# Mutating a minibinder against FI08136p

The target is FI08136p, from the melanogaster group of fruit flies: MMEGESSKSIQGNIVGLKSTNAVILATDSKEYEMYLIDDRIYCCAPRSGIDRNIVLEVSSKVANLVRDRGQNVTVSQVRDMFCEKYQTAESPNVMIAGQDSRGLHLFSMECGKSRMVMYGAKGRDKENIVDFLSKDWNDFINLSEAEQLARKALRWEHVEMCTIYRAKEIEEQGANMDFDMDDETSVSPASNF

The starting design is a helical minibinder of 91 residues: MTREELLEKREKVIAGMREHFSEEMVEYFERFFAELLALFDAGKGRDAYIEVFNRYAPKYDDDVEFREVLRNTVLAFVDGDFDPLYIANLA

A model of the two together, with the target as the first chain:
């Protein structure tokens, strides 16, 4: 009966939600990992299987693009790269979050496309989590309240959390053509696989 | 932010909105902004701005990008140095 509940399934969940000054990704399972894709852009995805392979490919493509152009990518550009890779997968277990010059963004990957959301979830309890968030999330939730909501949505079990703060004056400087502006703020080397 | 800075920001936001939203939605935003500006002129606090947001947000509730414009506009008034970069970058 375990096999009937979730085919090849990862036991656990991803939650994402926006506050007024940050975007949060969180997970209650070590089978998911936070991947740093580019400066201030993360995704939460399985640490194995097709999802991990796609994350590594996107990470590599982003790194090459940033190097070749000398400027950071947008969260939407990263989302588009994921969409290109997820042509046949139904409801990929990936959420993408970040801050770029356009602001804070949160995307949920769905059926070979994506959806921009204010909150969302992936995993075993996706529907219950989204239902919970639909009742308790609001447009003006502050960071402390949002972090608490994410932990509550994951039932306070082994929560790993990634918080990406709004930057009021993010802009591309001449020096940014060489490297990411906030290189040292995130050092999870997801791209070095 | 000064009143003049808010009006300059309004013009930038509207220019970007015209490239992504219908004229009806732009006109709706203009009415929304006018109400917020009246609150600014009256020296009202955060709760008054949120009340206006709650009256305007439902009409286009399914459009996450438009909702972000309304939300970020409130934050520009309330926060004082918040920049609704999202809408400016839609253009």
């Amino acid at each position: 009966m375990m096999e009937g509940e979730s085919s090849k399934s990862i036991q656990g969940n991803i939650v994402g939600l926006k506050s007024t000054n940050a975007v949060i990704l969180a997970t209650d399972s070590k089978e998911y990992e936070m991947y740093l894709i580019d400066d201030r852009i993360y995704c939460c995805a399985p640490r194995s299987g097709i999802d991990r392979n796609i994350v590594l490919e996107v990470s590599s493509k982003v790194a090459n693009l940033v190097r070749d152009r000398g400027q950071n990518v947008t969260v939407s550009q990263v989302r588009d790269m994921f969409c290109e890779k997820y042509q046949t997968a139904e409801s990929p277990n990936v959420m993408i979050a970040g801050q770029d010059s356009r602001g804070l963004h949160l995307f949920s990957m769905e059926c070979g496309k994506s959806r921009m959301v204010m909150y969302g979830a992936k995993g075993r309890d996706k529907e219950n989590i989204v239902d919970f968030l639909s009742k308790d999330w609001n447009d003006f939730i502050n960071l402390s309240e949002a972090e608490q909501l994410a932990r509550k949505a994951l039932r306070w079990e082994h929560v790993e959390m990634c918080t990406i703060y709004r930057a009021k004056e993010i802009e591309e400087q001449g020096a940014n053509m060489d490297f990411d502006m906030d290189d040292e703020t995130s050092v999870s080397p997801a791209s070095n696989f | 932010m000064t009143r003049e800075e808010l009006l300059e920001k309004r013009e930038k936001v509207i220019a970007g909105m015209r490239e992504h939203f219908s004229e009806e939605m732009v006109e709706y935003f203009e009415r929304f902004f006018a109400e917020l500006l009246a609150l600014f002129d009256a020296g009202k606090g955060r709760d008054a701005y949120i009340e206006v947001f709650n009256r305007y947000a439902p009409k286009y509730d399914d459009d996450v990008e438009f909702r972000e414009v309304l939300r970020n506009t409130v934050l520009a008034f309330v926060d004082g140095d918040f920049d609704p970069l999202y809408i400016a970058n839609l253009a």

The binder's fourth helix lies across a site made of target strands and loops. Binder Ile50, Phe53, Val74 and Leu75 gather around target Phe140, while binder Val64 rests on target Met116 and Met118. Binder Arg67 forms a salt bridge with target Asp139, as binder Glu68 does with target Lys18, and binder Arg71 hydrogen-bonds to the target backbone. Nearer its C-terminus, the binder meets target Ser101, Arg102, Arg166 and Lys168.

All structures and binding changes here are computed predictions, not experimental observations. Each mutant is built on the best design so far, called the baseline, and compared with it.

## Phenylalanine 53 to methionine, arginine 67 to lysine, glutamate 68 to leucine

In the mutant combining phenylalanine 53 to methionine, arginine 67 to lysine and glutamate 68 to leucine, predicted binding is much weaker than in the baseline. The original residues cover target Phe140 and Met118 and pair with target Asp139 and Lys18. Leucine cannot form a salt bridge, which may contribute, but the mutant cannot be placed reliably on the target and no single mutation can be blamed.

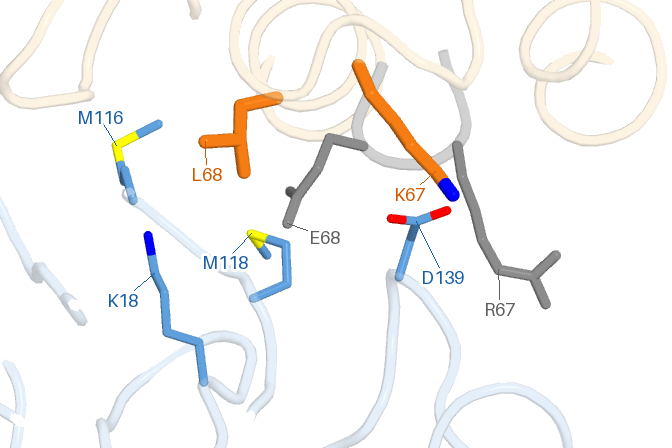
Glutamate 68 to leucine and arginine 67 to lysine, with old side chains in gray, new ones in orange, and target Lys18, Met116, Met118 and Asp139 in blue. Here and below, any dashes link polar atoms that lie close in one sampled model; some don't hold up in repeat predictions, and the text doesn't count them.

## Arginine 67 to tryptophan, aspartate 79 to leucine, leucine 85 to alanine

For this binder, changing arginine 67 to tryptophan, aspartate 79 to leucine and leucine 85 to alanine greatly hinders predicted binding. Again, no dependable complex emerges. In the baseline, Asp79 has no lasting contact and Leu85 only grazes target Ser101, so losing the charge opposite target Asp139 is a plausible, unproven cause.

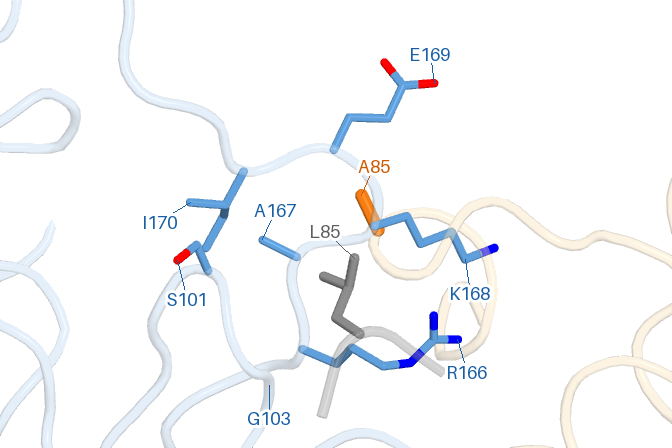
Leucine 85 to alanine, overlaid on the earlier pose, near target Ser101, Gly103 and Arg166 through Ile170.

## Arginine 67 to asparagine

Applied alone to the baseline, arginine 67 to asparagine disfavors modelled binding. The salt bridge to target Asp139 disappears, and the shorter, neutral asparagine finds no regular partner. The binder shifts and its Asp81 pairs with target Arg166, apparently without making up the loss.

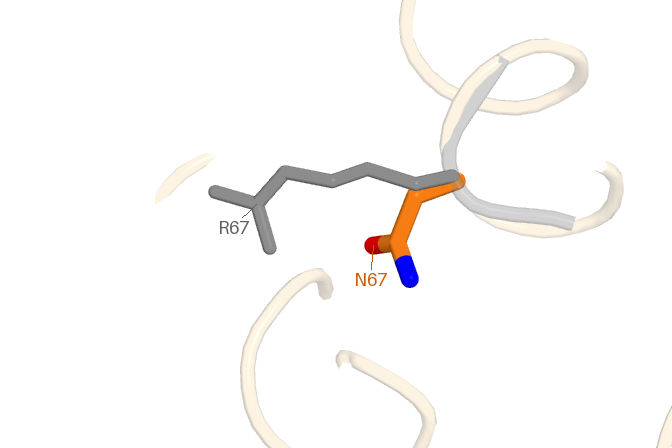
Arginine 67 to asparagine, with the old binder overlaid on the new pose and no target residue near enough to draw.

## Arginine 71 to glutamine

When arginine 71 to glutamine is introduced, predicted binding declines. Arginine hydrogen-bonds to the backbone of target Ser19 and Asp139 and lies against Met118 and Phe140. In a shifted pose, glutamine bonds to Asp139 but loses the other partners. Arginine's reach seems worth the cost of sitting near the positive target Lys18.

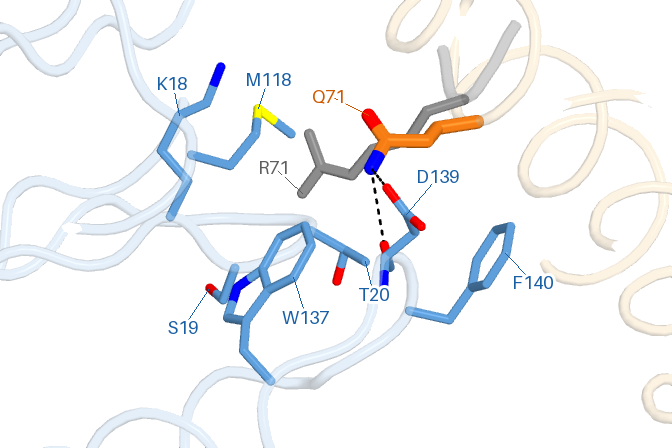
Arginine 71 to glutamine among target Lys18, Ser19, Met118, Asp139 and Phe140.

## Aspartate 83 to asparagine

In the aspartate 83 to asparagine mutant, the computed bond with the target is much stronger, and this becomes the baseline. The loop residue itself hardly engages, brushing target Arg166 before and Glu169 after.

The binder does resettle, however. Its Arg46 gains a hydrogen bond to the backbone of target Phe140, its Tyr86 bonds to target Gln99, and its Glu68 reaches target Met116, while its Phe82 leaves target Arg166. Removing a negative charge near target Glu169 may permit this fit, so the benefit looks indirect.

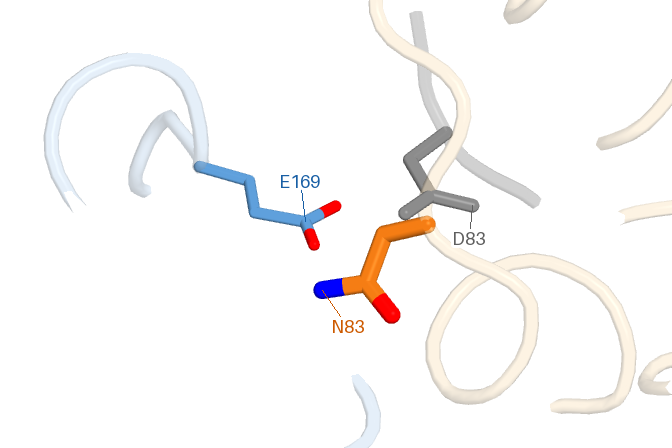
Aspartate 83 to asparagine beside target Glu169.

## Leucine 75 to isoleucine

Leucine 75 to isoleucine helps predicted binding and is carried forward. Both side chains sit on the fourth helix against target Thr20 and Phe140. Branching closer to the backbone may suit that space better, but the unchanged partners do not explain the gain.

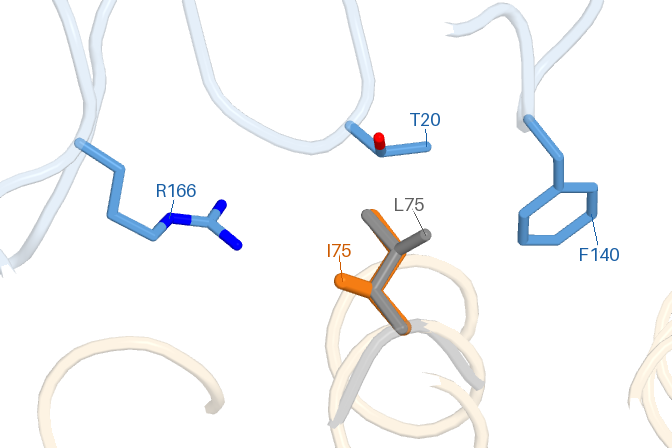
Leucine 75 to isoleucine with target Thr20, Phe140 and Arg166.

## Leucine 85 to tryptophan

Applied to the baseline, leucine 85 to tryptophan strongly disfavors computed binding. Leucine, on the fifth helix, lightly touches target Ser101 and Arg102, whereas tryptophan holds no contact. The binder moves, and its Tyr86 loses target Gln99, Gly103 and Arg166. The bulky ring probably unseats this region, despite a new hydrogen bond from binder Asn72 to target Arg166.

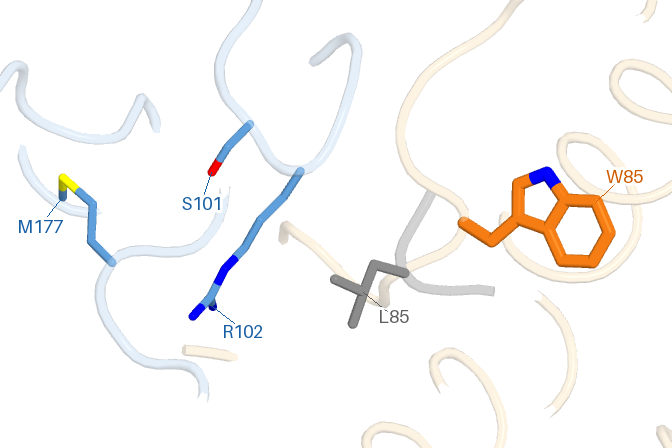
Leucine 85 to tryptophan with target Ser101, Arg102 and Met177.

## Arginine 71 to serine

With arginine 71 to serine, predicted binding falls sharply. Serine touches target Asp139 and Phe140, but the backbone hydrogen bonds to Ser19 and Asp139 are gone, as is this position's contact with Met118. It is probably too short to bridge the site.

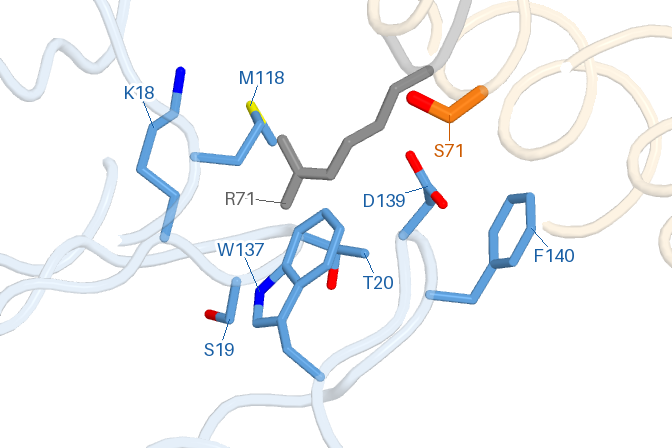
Arginine 71 to serine among target Lys18, Ser19, Met118, Asp139 and Phe140.

## Alanine 48 to aspartate, arginine 71 to serine, aspartate 79 to glutamate

The mutant carrying alanine 48 to aspartate, arginine 71 to serine and aspartate 79 to glutamate is expected to bind far more weakly than the baseline. Positions 48 and 79 have no stable target contact before or after, and Ser71 again lacks the backbone hydrogen bonds. Serine alone already produces a large loss, and the added mutations do not rescue it.

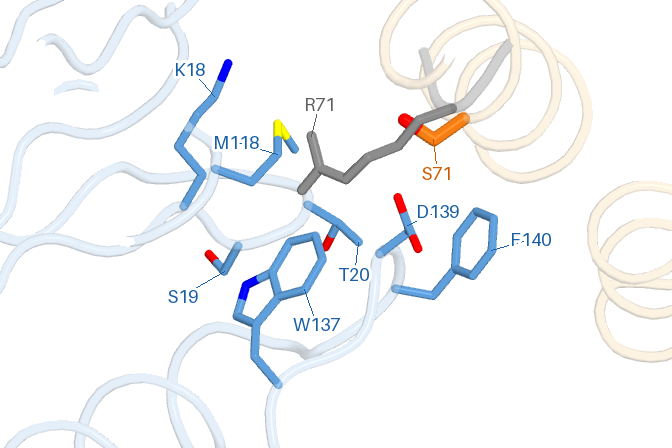
Arginine 71 to serine in the combined mutant, with target Ser19, Met118, Asp139 and Phe140.

## Asparagine 89 to serine

For this binder, asparagine 89 to serine hinders modelled binding. From the C-terminal loop, asparagine hydrogen-bonds to target His105 and the backbone of Leu104, while serine merely rests against target Arg102. The pose shifts, and binder Tyr86 loses its bond to the backbone of target Ala167. The longer amide appears to help secure this end.

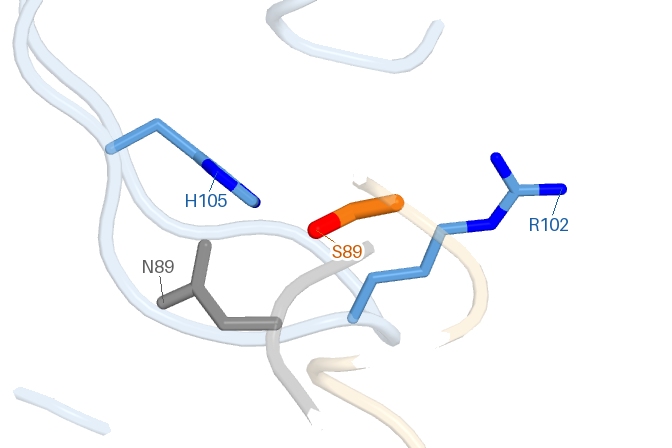
Asparagine 89 to serine near target Arg102 and His105, with the old binder overlaid on the new pose.

## Valine 74 to leucine

Applied to the baseline, valine 74 to leucine heavily disfavors predicted binding. This fourth-helix position still touches target Phe140, but the binder adopts a different pose. That suggests the original arrangement has little room for an extra carbon.

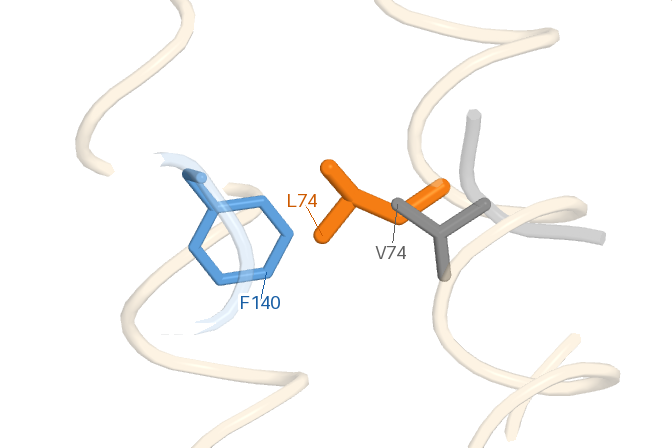
Valine 74 to leucine beside target Phe140.

## Tyrosine 28 to aspartate, aspartate 41 to glutamate, tyrosine 86 to glutamine

When tyrosine 28 to aspartate, aspartate 41 to glutamate and tyrosine 86 to glutamine are introduced together, predicted binding improves, and all three join the baseline. Positions 28 and 41, on the second helix, make no persistent target contact in either form.

Gln86 gives up tyrosine's contacts with target Gln99 and Ser101, but stays against Arg102 and Gly103, keeps the bond to the Ala167 backbone, and adds a hydrogen bond to Arg166. An amide suits this polar spot because it can both donate and accept hydrogen bonds. Still, Gln86 is not tested alone, so the credit belongs to the set.

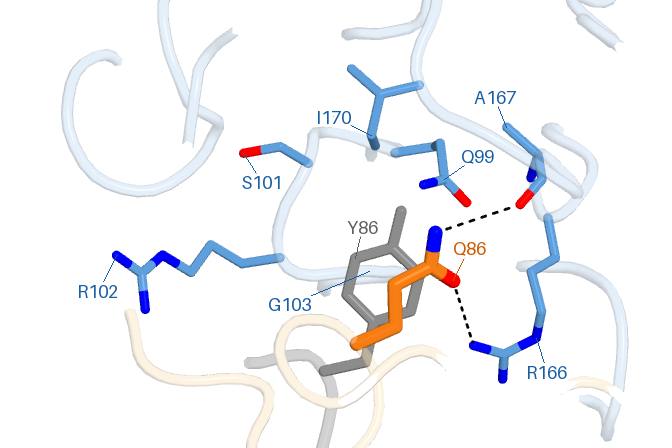
Tyrosine 86 to glutamine among target Gln99, Arg102, Gly103, Arg166 and Ala167.

## Arginine 71 to histidine

In the arginine 71 to histidine mutant, computed binding is much weaker. Histidine keeps the bond to the backbone of target Asp139 and touches Thr20 and Phe140. Like glutamine and serine, though, it misses Ser19 and Met118, which points to those contacts as arginine's advantage. Binder Arg46 and Gln86 also lose their hydrogen bonds to target Phe140 and Arg166, respectively.

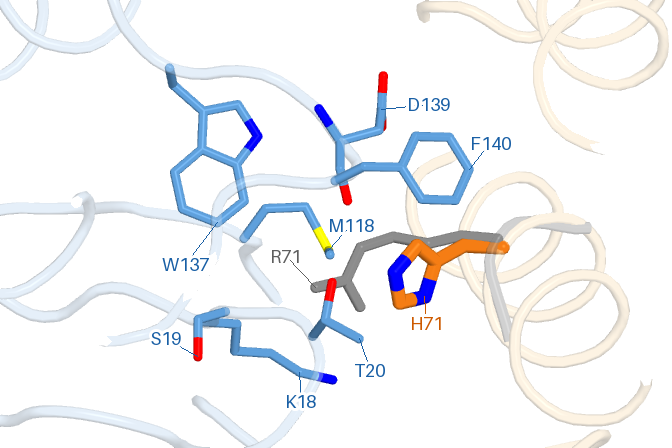
Arginine 71 to histidine among target Ser19, Thr20, Met118, Asp139 and Phe140.

## Alanine 91 to proline

Alanine 91 to proline is predicted to be roughly binding-neutral, so the baseline keeps alanine. The terminal residue trades contact with target Phe107 for a backbone hydrogen bond to target Arg102, and binder Glu65 regains target Met116. These changes may simply offset one another.

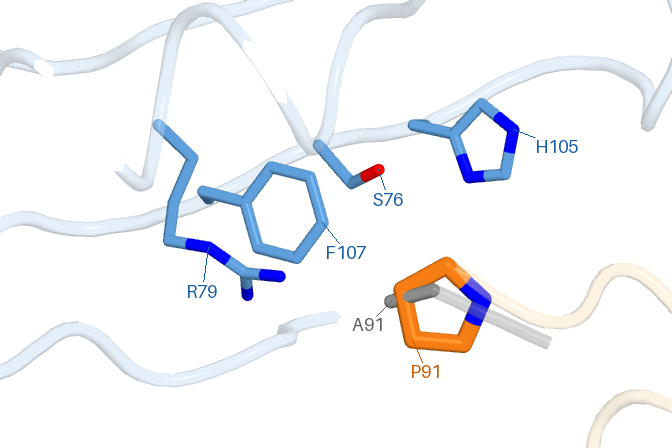
Alanine 91 to proline with target Ser76, Arg79, His105 and Phe107.

## Valine 74 to leucine in the Gln86 background

Applied to the current baseline, valine 74 to leucine again strongly disfavors modelled binding. Here leucine loses valine's hold on target Phe140. As the binder shifts, its Ile75 also leaves that ring and its Gln86 loses the bond to target Arg166. A loss in both backgrounds supports the idea of a tight size limit.

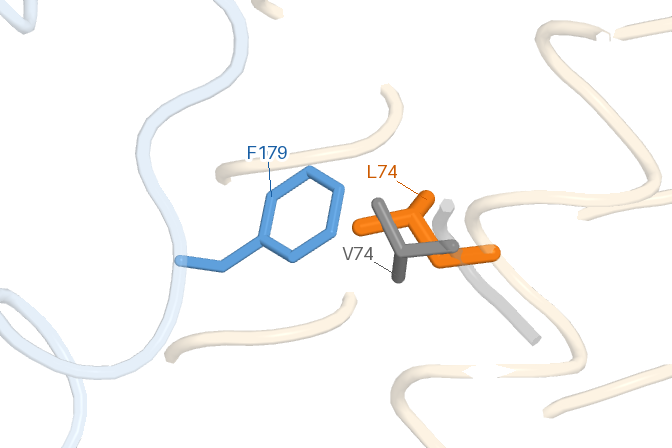
Valine 74 to leucine near target Phe179, with the old binder overlaid on the new pose.

## The resulting design and what the target wants

The best design carries tyrosine 28 to aspartate, aspartate 41 to glutamate, leucine 75 to isoleucine, aspartate 83 to asparagine and tyrosine 86 to glutamine. Its interface is modelled with confidence, and its predicted binding is far better than the starting design's.

Its sequence is: MTREELLEKREKVIAGMREHFSEEMVEDFERFFAELLALFEAGKGRDAYIEVFNRYAPKYDDDVEFREVLRNTVIAFVDGDFNPLQIANLA

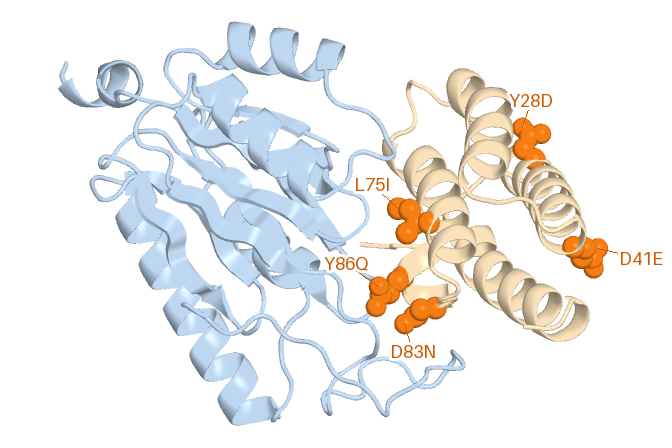
The whole final complex, with the target in pale blue, the binder in pale orange and side chains that differ from the start as orange spheres.

The predictions favor a close hydrophobic fit around target Phe140, supplied by binder Ile50, Phe53, Val74 and Ile75, with the beta-branched residues preferred over leucine at 74 and 75. They favor arginine at 71, reaching the backbone of target Ser19 and Asp139, and arginine at 67, paired with Asp139. Binder Glu68 complements target Lys18, although neither it nor Phe53 is tested alone.

Toward the binder's C-terminus, the predictions favor neutral amides: asparagine at 83, asparagine at 89 and, less certainly, glutamine at 86. They argue against shortening either arginine, enlarging Val74 to leucine, trimming Asn89 to serine, or putting tryptophan at 85.